# Nanobody substitutions against a Pseudoalteromonas YqcC-like domain-containing protein

Target sequence: MSYSITQLLTQLQGELANAGLWQDKPVAEHLLQSSQPFCVDTLRFEQWLQFVFIPIMRALIHARHPLPSAIALTPMAEVYWSGRYAQLHTVLKRIDITLGGGE

Starting nanobody, numbered sequentially: EVQLVESGGGLVQPGGSLTLSCAASGFTNSILGMAWYRQAPGKKRELVAFIYLLGNTNYMDSVKGRFTISRDNAKNSVYLQMNSLRAEDTAVYYCAASENFFGGPSWGQGTLVTVSS

Here is the predicted structure of the unmutated complex.
């Protein structure tokens, strides 16, 4: 079954919430003070997905702008969530495949 | 071809101000973030300021309150307003743009900023 990137982002948000990883409070301001682009060194992976990845992707889709390709979210999940959150691994793998395309 | 063209560098006295500009062209994907880096002689290149597609910004500690990064998404341009300049701000300033969340950015050629009495 083929999913659109919009459907996959909705599934990702849902699975983050189901896993108790979606937070209602904004991230602390000091976590946005990063020496690295996109706060990859200060945010937990689930916070990064919620506050950086999903909002940027939704803004690009809304504006009908080109999406980034080959993001490689699957290896990040394997590092930070090894042995946990099987449904999240599945959704992120589908996002990677969809954005990387097929040969 | 991807191009990043910086302008606005120059010689300025301590306490002075400069505005750096950078125009990006030739990108196939959306530019998710733009940044200014700097490299002083004998030092590693360091991130000065970063701005997301959505407008959020980060700054290195030593420039907070003095420098302001902004972008014009319609022009694919990024700006660095530098106020209260100090001798330690002397460096070649590089524009950078990222089409992806991970991996290295594309770089400009650099513009020299010299802060000297």
């Amino acid at each position: 079954m083929s999913y659109s990137i919009t459907q996959l982002l909705t599934q990702l948000q849902g699975e983050l919430a189901n896993a108790g990883l979606w937070q209602d409070k904004p991230v602390a301001e000091h976590l946005l003070q990063s020496s690295q682009p996109f706060c990859v060194d200060t945010l937990r992976f689930e916070q990064w997905l919620q506050f950086v990845f999903i909002p940027i992707m939704r803004a690009l889709i809304h504006a009908r702008h080109p999406l980034p390709s080959a993001i490689a979210l699957t290896p990040m999940a394997e590092v930070y969530w090894s042995g946990r959150y099987a449904q999240l691994h599945t959704v992120l793998k589908r996002i990677d495949i969809t954005l990387g395309g097929g040969e | 071809e991807v191009q990043l063209v910086e302008s606005g560098g120059g010689l300025v006295q301590p306490g002075g101000s400069l505005t750096l500009s950078c125009a990006a062209s030739g990108f196939t994907n959306s530019i998710l973030g733009m940044a200014w880096y700097r490299q002083a002689p004998g030092k590693k290149r360091e991130l000065v300021a970063f701005i997301y597609l959505l407008g959020n910004t980060n700054y290195m500690d030593s420039v907070k309150g003095r420098f302001t990064i902004s972008r014009d998404n319609a022009k694919n341009s990024v700006y660095l307003q530098m106020n209260s300049l100090r001798a330690e701000d002397t460096a070649v300033y590089y524009c950078a743009a990222s089409e992806n969340f991970f991996g290295g950015p594309s770089w400009g050629q650099g513009t020299l900023v010299t802060v000297s009495s």

All structures and binding effects here are computed predictions, not measurements.

## The aromatic contacts of CDR2 and CDR3

Problem 1. Binder Phe50 contacts target Pro37 and Phe38, binder Tyr52 contacts that same Phe38, and binder Phe101 nestles among target Phe38, Trp48, Val52, Phe53, Ile56 and Ile71. Do Phe50 to Trp, Tyr52 to Leu and Phe101 to Thr together improve binding?

Solution. No, predicted binding is far worse, and no reliable pose emerges. Small, polar threonine probably cannot fill the hydrophobic pocket, though any of the substitutions could contribute.

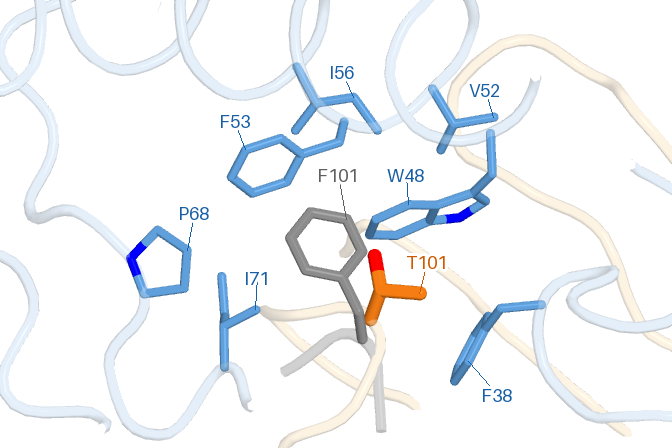
Phe101 to Thr near target Phe38, Trp48 and Phe53, with the old side chain gray, the new orange and target residues blue. Dashes in these pictures mark polar contacts in a single prediction; a bond that most other predictions lack is treated as absent in the text.

Problem 2. Binder Thr28 grazes target Pro66, binder Leu53 meets target Leu60, and binder Phe101 fills the pocket. How would Thr28 to Lys, Leu53 to Phe and Phe101 to Leu fare?

Solution. Likely far worse than the start, with no dependable placement. Leucine may lack the broad ring this aromatic pocket suits, but its effect is not isolated.

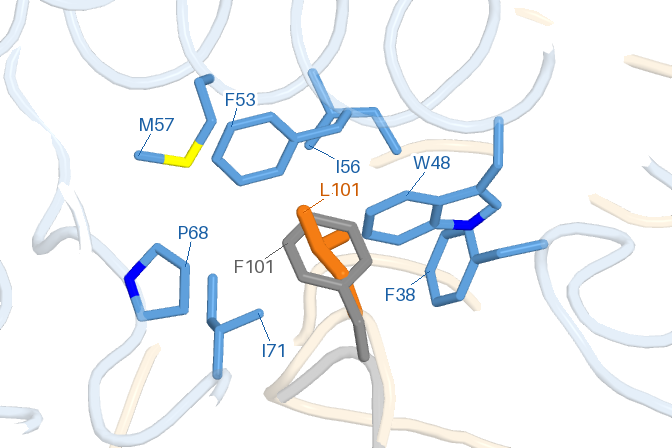
Phe101 to Leu among target Phe38, Trp48, Phe53 and Ile56.

Problem 3. Binder Phe102 lies against target Val40, Trp48, Ile71 and Met76. Does Phe102 to Met retain, exceed or fall short of the starting design's binding?

Solution. It falls short in the prediction, and its pose is uncertain. Methionine is also hydrophobic, so the rigid, flat ring probably matters.

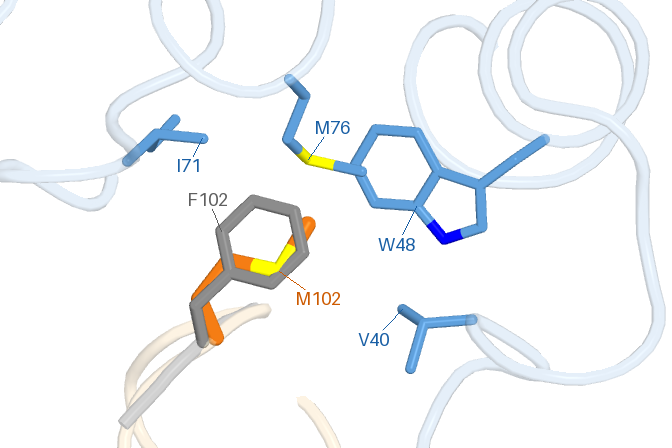
Phe102 to Met beside target Val40, Trp48, Ile71 and Met76.

## The CDR1 and CDR2 flanks

Problem 4. Binder Ser30 hydrogen-bonds to the backbone of target Pro66. Is Ser30 to Glu an upgrade or a downgrade?

Solution. A predicted downgrade, without a trustworthy pose. Charged glutamate is longer and cannot donate serine's hydrogen bond, which plausibly explains the loss.

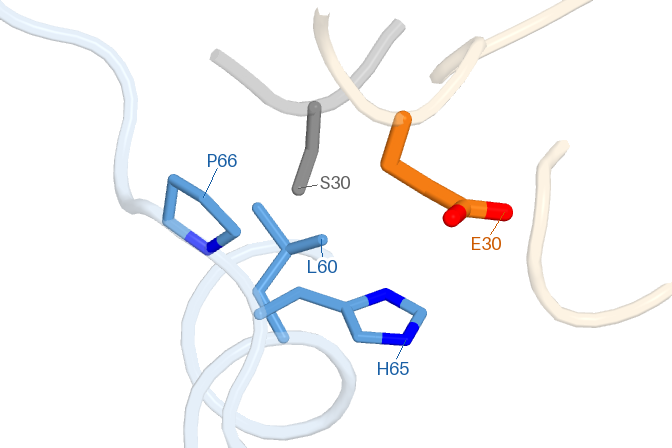
Ser30 to Glu near target Leu60, His65 and Pro66.

Problem 5. Binder Leu32 touches target Phe38 and Pro68, binder Tyr52 touches target Phe38, and binder Asn58 hydrogen-bonds to the backbone of target Leu32. Do Leu32 to Tyr, Tyr52 to Trp and Asn58 to Glu help the binder stick?

Solution. No, modelled binding is far worse, leaving the new contacts unknown. Larger rings may crowd target Phe38, and glutamate may forfeit the backbone bond.

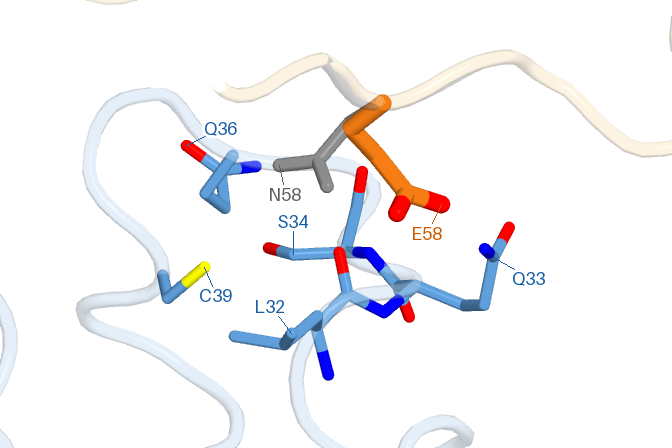
Asn58 to Glu, overlaid on the earlier pose, near target Leu32, Gln33 and Ser34.

Problem 6. Binder Leu54 rests on a target helix at Pro55, Ile56 and Ala59. How would Leu54 to Asn fare?

Solution. Likely worse than the start, which remains the best design so far. The pose is unresolved, but a polar amide presumably suits this nonpolar surface poorly.

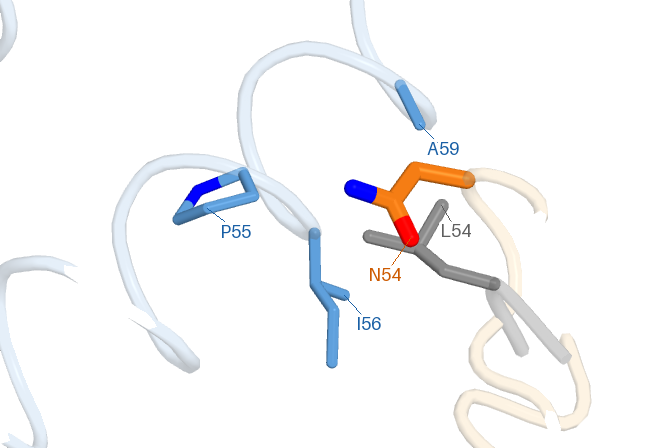
Leu54 to Asn beside target Pro55, Ile56 and Ala59.

## The target loops around Phe38 and Pro68

Problem 7. Binder Ser98, in CDR3, touches target Phe38. Does Ser98 to His retain, exceed or fall short of the starting design's binding?

Solution. It exceeds it in the prediction and is carried forward. Histidine reaches both target Pro37 and Phe38, so its ring probably covers more of this loop. Binder Asn58 meanwhile trades its backbone bond at target Leu32 for one at target Ser34.

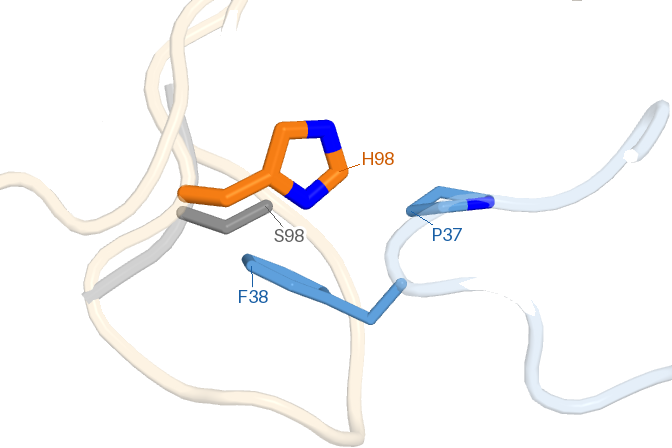
Ser98 to His beside target Pro37 and Phe38.

Problem 8. Binder Leu53 meets target Leu60, binder Asn58 engages target Gln33 and Ser34, and binder Asn100 now only brushes target Phe38, Pro68 and Ser69. Is combining Leu53 to Met, Asn58 to Ser and Asn100 to Glu an upgrade or a downgrade?

Solution. A large predicted downgrade from the His98 design, with no settled pose. Placing a charge near nonpolar residues may be costly, though this step cannot separate the causes.

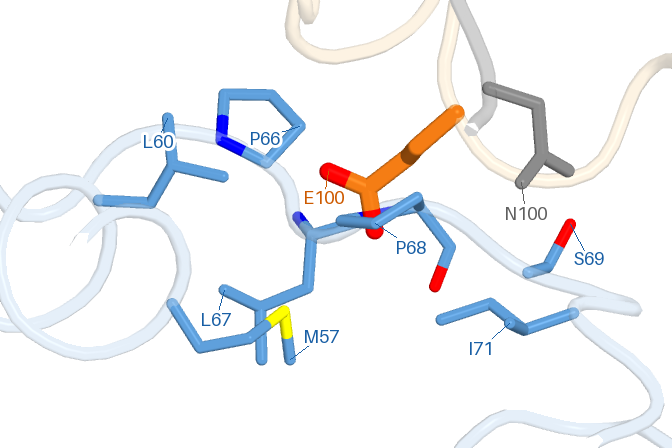
Asn100 to Glu, overlaid on the earlier pose, near target Pro68, Ser69 and Ile71.

Problem 9. Binder Ser30 and Asn58 bond to the target backbone at Pro66 and Ser34, respectively, while binder Leu54 covers target Pro55 and Ile56. Do Ser30 to Leu, Leu54 to Phe and Asn58 to Tyr improve binding?

Solution. No, computed binding is worse. Binder Leu30 merely grazes target Pro66, binder Phe54 shifts to target Ala59, Leu60 and His65, and binder Tyr58 lies along target Gln33 through Ser35. Binder Phe101 also loses target Val52. The new packing apparently fails to repay the lost hydrogen bonds.

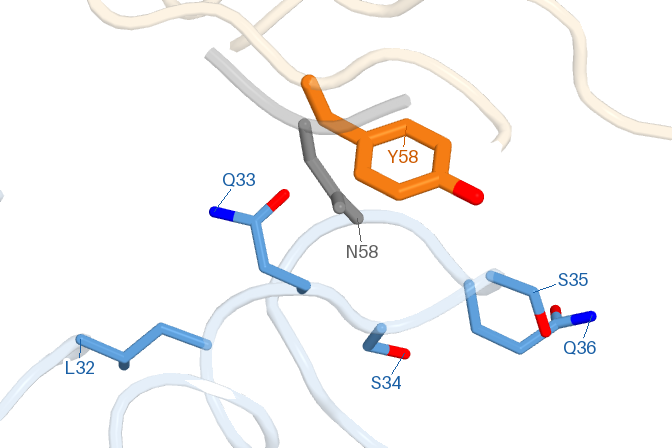
Asn58 to Tyr beside target Gln33, Ser34 and Ser35.

Problem 10. Binder Asn100 lightly touches target Phe38, Pro68 and Ser69. How would Asn100 to Trp fare against the best design so far?

Solution. Likely far worse, with no convincing placement. Light contact need not mean spare room, and the bulky indole probably crowds the target loop.

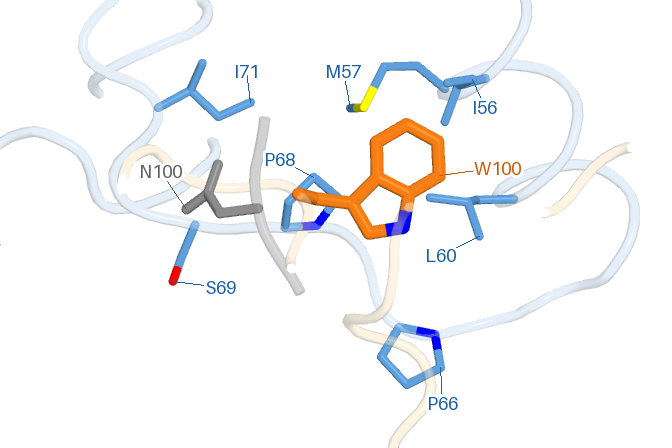
Asn100 to Trp, overlaid on the earlier pose, near target Leu60, Pro68 and Ile71.

Problem 11. Binder Leu32 bridges target Phe38 and Pro68. Does Leu32 to Gln retain, exceed or fall short of the His98 design's binding?

Solution. It is predicted to fall far short, and its contacts are uncertain. Glutamine is similar in size, which suggests that this position needs nonpolar character.

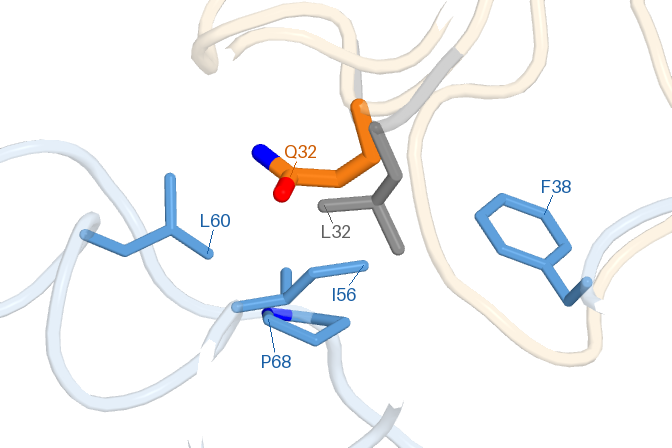
Leu32 to Gln, overlaid on the earlier pose, near target Phe38 and Pro68.

## The central hydrophobic surface and its rim

Problem 12. Binder Tyr52 contacts target Phe38 and bonds to its backbone, binder Leu54 covers target Pro55 and Ile56, and binder Tyr59 skims target Gln33. Is combining Tyr52 to Phe, Leu54 to Asp and Tyr59 to Leu an upgrade or a downgrade?

Solution. A large computed downgrade, lacking a reliable pose. Aspartate against the nonpolar helix is a plausible cause, consistent with step 6, but the other substitutions may contribute.

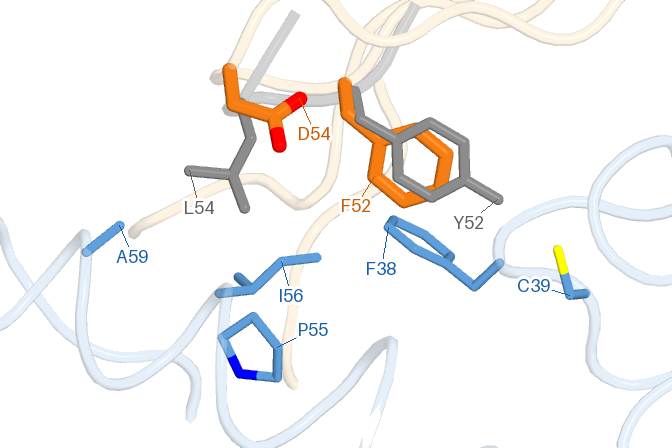
Tyr52 to Phe and Leu54 to Asp, overlaid on the earlier pose, near target Phe38, Pro55 and Ile56.

Problem 13. Binder Asn29 grazes target Pro66 and Leu67, binder Phe50 covers target Pro37 and Phe38, and binder Phe101 occupies the pocket. Do Asn29 to Leu, Phe50 to Val and Phe101 to Val strengthen binding?

Solution. No, expected binding is far weaker, with no clear pose. The short valines probably leave gaps on both sides of target Phe38.

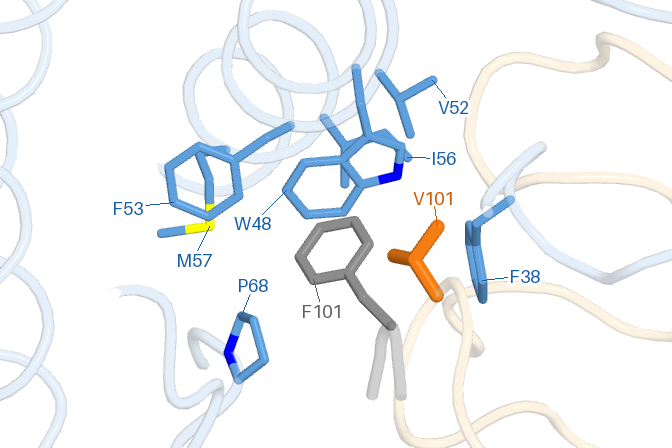
Phe101 to Val, overlaid on the earlier pose, among target Phe38, Trp48 and Phe53.

Problem 14. Binder Ser30 bonds to target Pro66, while binder Phe101 and Phe102 share target Trp48 and Ile71. How would Ser30 to Ala, Phe101 to Gly and Phe102 to Arg fare?

Solution. Likely far worse than the His98 design, and the complex cannot be modelled confidently. A missing hydroxyl, an emptied pocket and a charge on hydrophobic surface could all contribute.

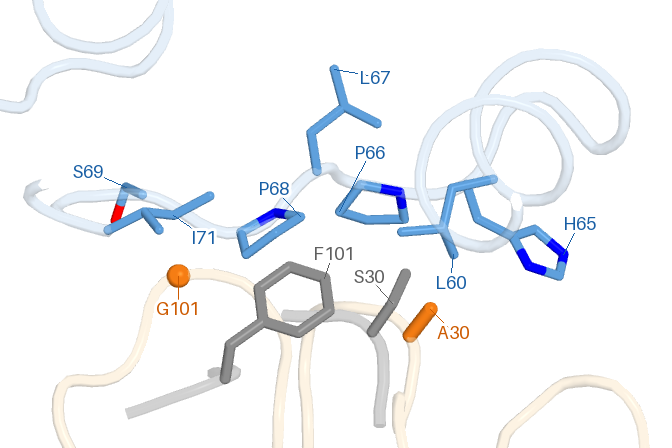
Phe101 to Gly and Ser30 to Ala, overlaid on the earlier pose, near target Pro66, Pro68 and Ile71.

Problem 15. Binder Asn29 brushes target Pro66 and Leu67, binder Tyr52 contacts and hydrogen-bonds to target Phe38, and binder His98 covers target Pro37 and Phe38. With Asn29 to Gly, Tyr52 to Asn and His98 to Ser, does binding match, exceed or fall short of the best design so far?

Solution. It far exceeds it in the prediction, and these substitutions are carried forward. Binder Asn52 contacts target Phe38 and Ile56, binder Gly29 grazes target Pro66, and binder Ser98 keeps only target Phe38. Framework Leu47 gains contact with target Ser35. The smaller asparagine may seat CDR2 better, or glycine may relax CDR1, but neither is tested alone.

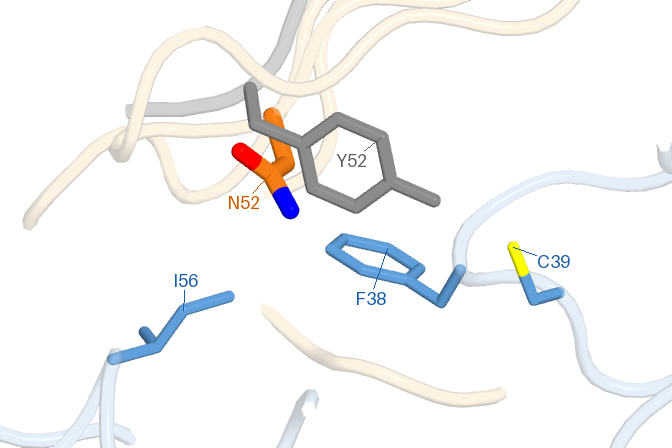
Tyr52 to Asn beside target Phe38, Cys39 and Ile56.

Problem 16. Binder Gly29 skims target Pro66, binder Leu53 meets target Leu60, and binder Leu54 covers target Pro55 and Ile56. Is combining Gly29 to Asn, Leu53 to Ile and Leu54 to Asn an upgrade or a downgrade?

Solution. A predicted downgrade. Binder Ile53 and Asn54 contact only target Ile56, binder Asn29 just brushes the target's Pro66 loop, and binder Ser98 loses target Phe38. Reduced coverage of the helix is a likely reason, echoing step 6.

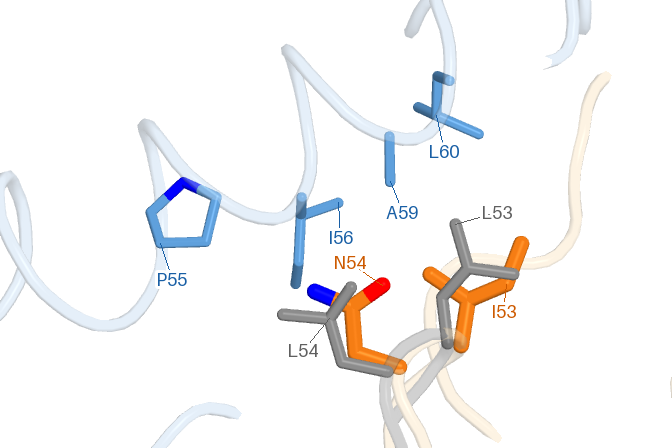
Leu54 to Asn and Leu53 to Ile near target Pro55, Ile56 and Leu60.

## The whole interface

The best design overall comes from step 15 and differs from the start by Asn29 to Gly and Tyr52 to Asn. Its predicted binding is far better, and its interface is modelled with moderate confidence.

Final sequence: EVQLVESGGGLVQPGGSLTLSCAASGFTGSILGMAWYRQAPGKKRELVAFINLLGNTNYMDSVKGRFTISRDNAKNSVYLQMNSLRAEDTAVYYCAASENFFGGPSWGQGTLVTVSS

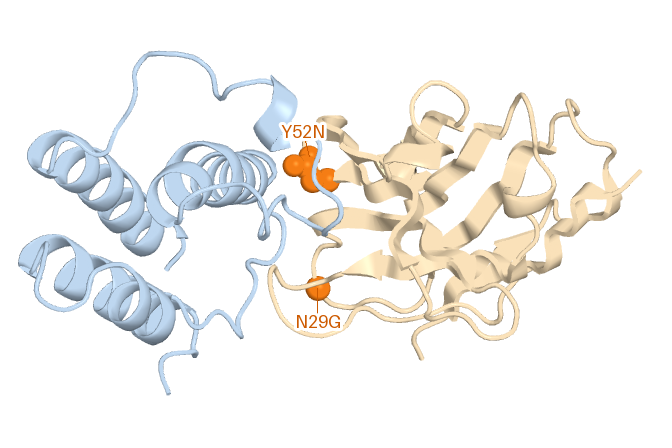
The final complex, with the target pale blue, the binder pale orange and the changed side chains as orange spheres.

The predictions favor aromatic rings at binder Phe101 and Phe102, against the hydrophobic surface around target Trp48 and Ile71. They also favor nonpolar Leu32 and Phe50 around target Phe38, and binder Leu53 and Leu54 along the target helix. At the rim, binder Ser30 and Asn58 supply hydrogen bonds to the target backbone. The evidence for binder positions 50, 53, 58 and 101 comes only from combined substitutions.

On the binder, Gly29 and Asn52 are favored as a pair, while His98 helps the starting design but is untested alongside them. The predictions disfavor polar replacements at 32 and 54, losing the rings at 101 and 102, glutamate at 30 and a bulky ring at 100.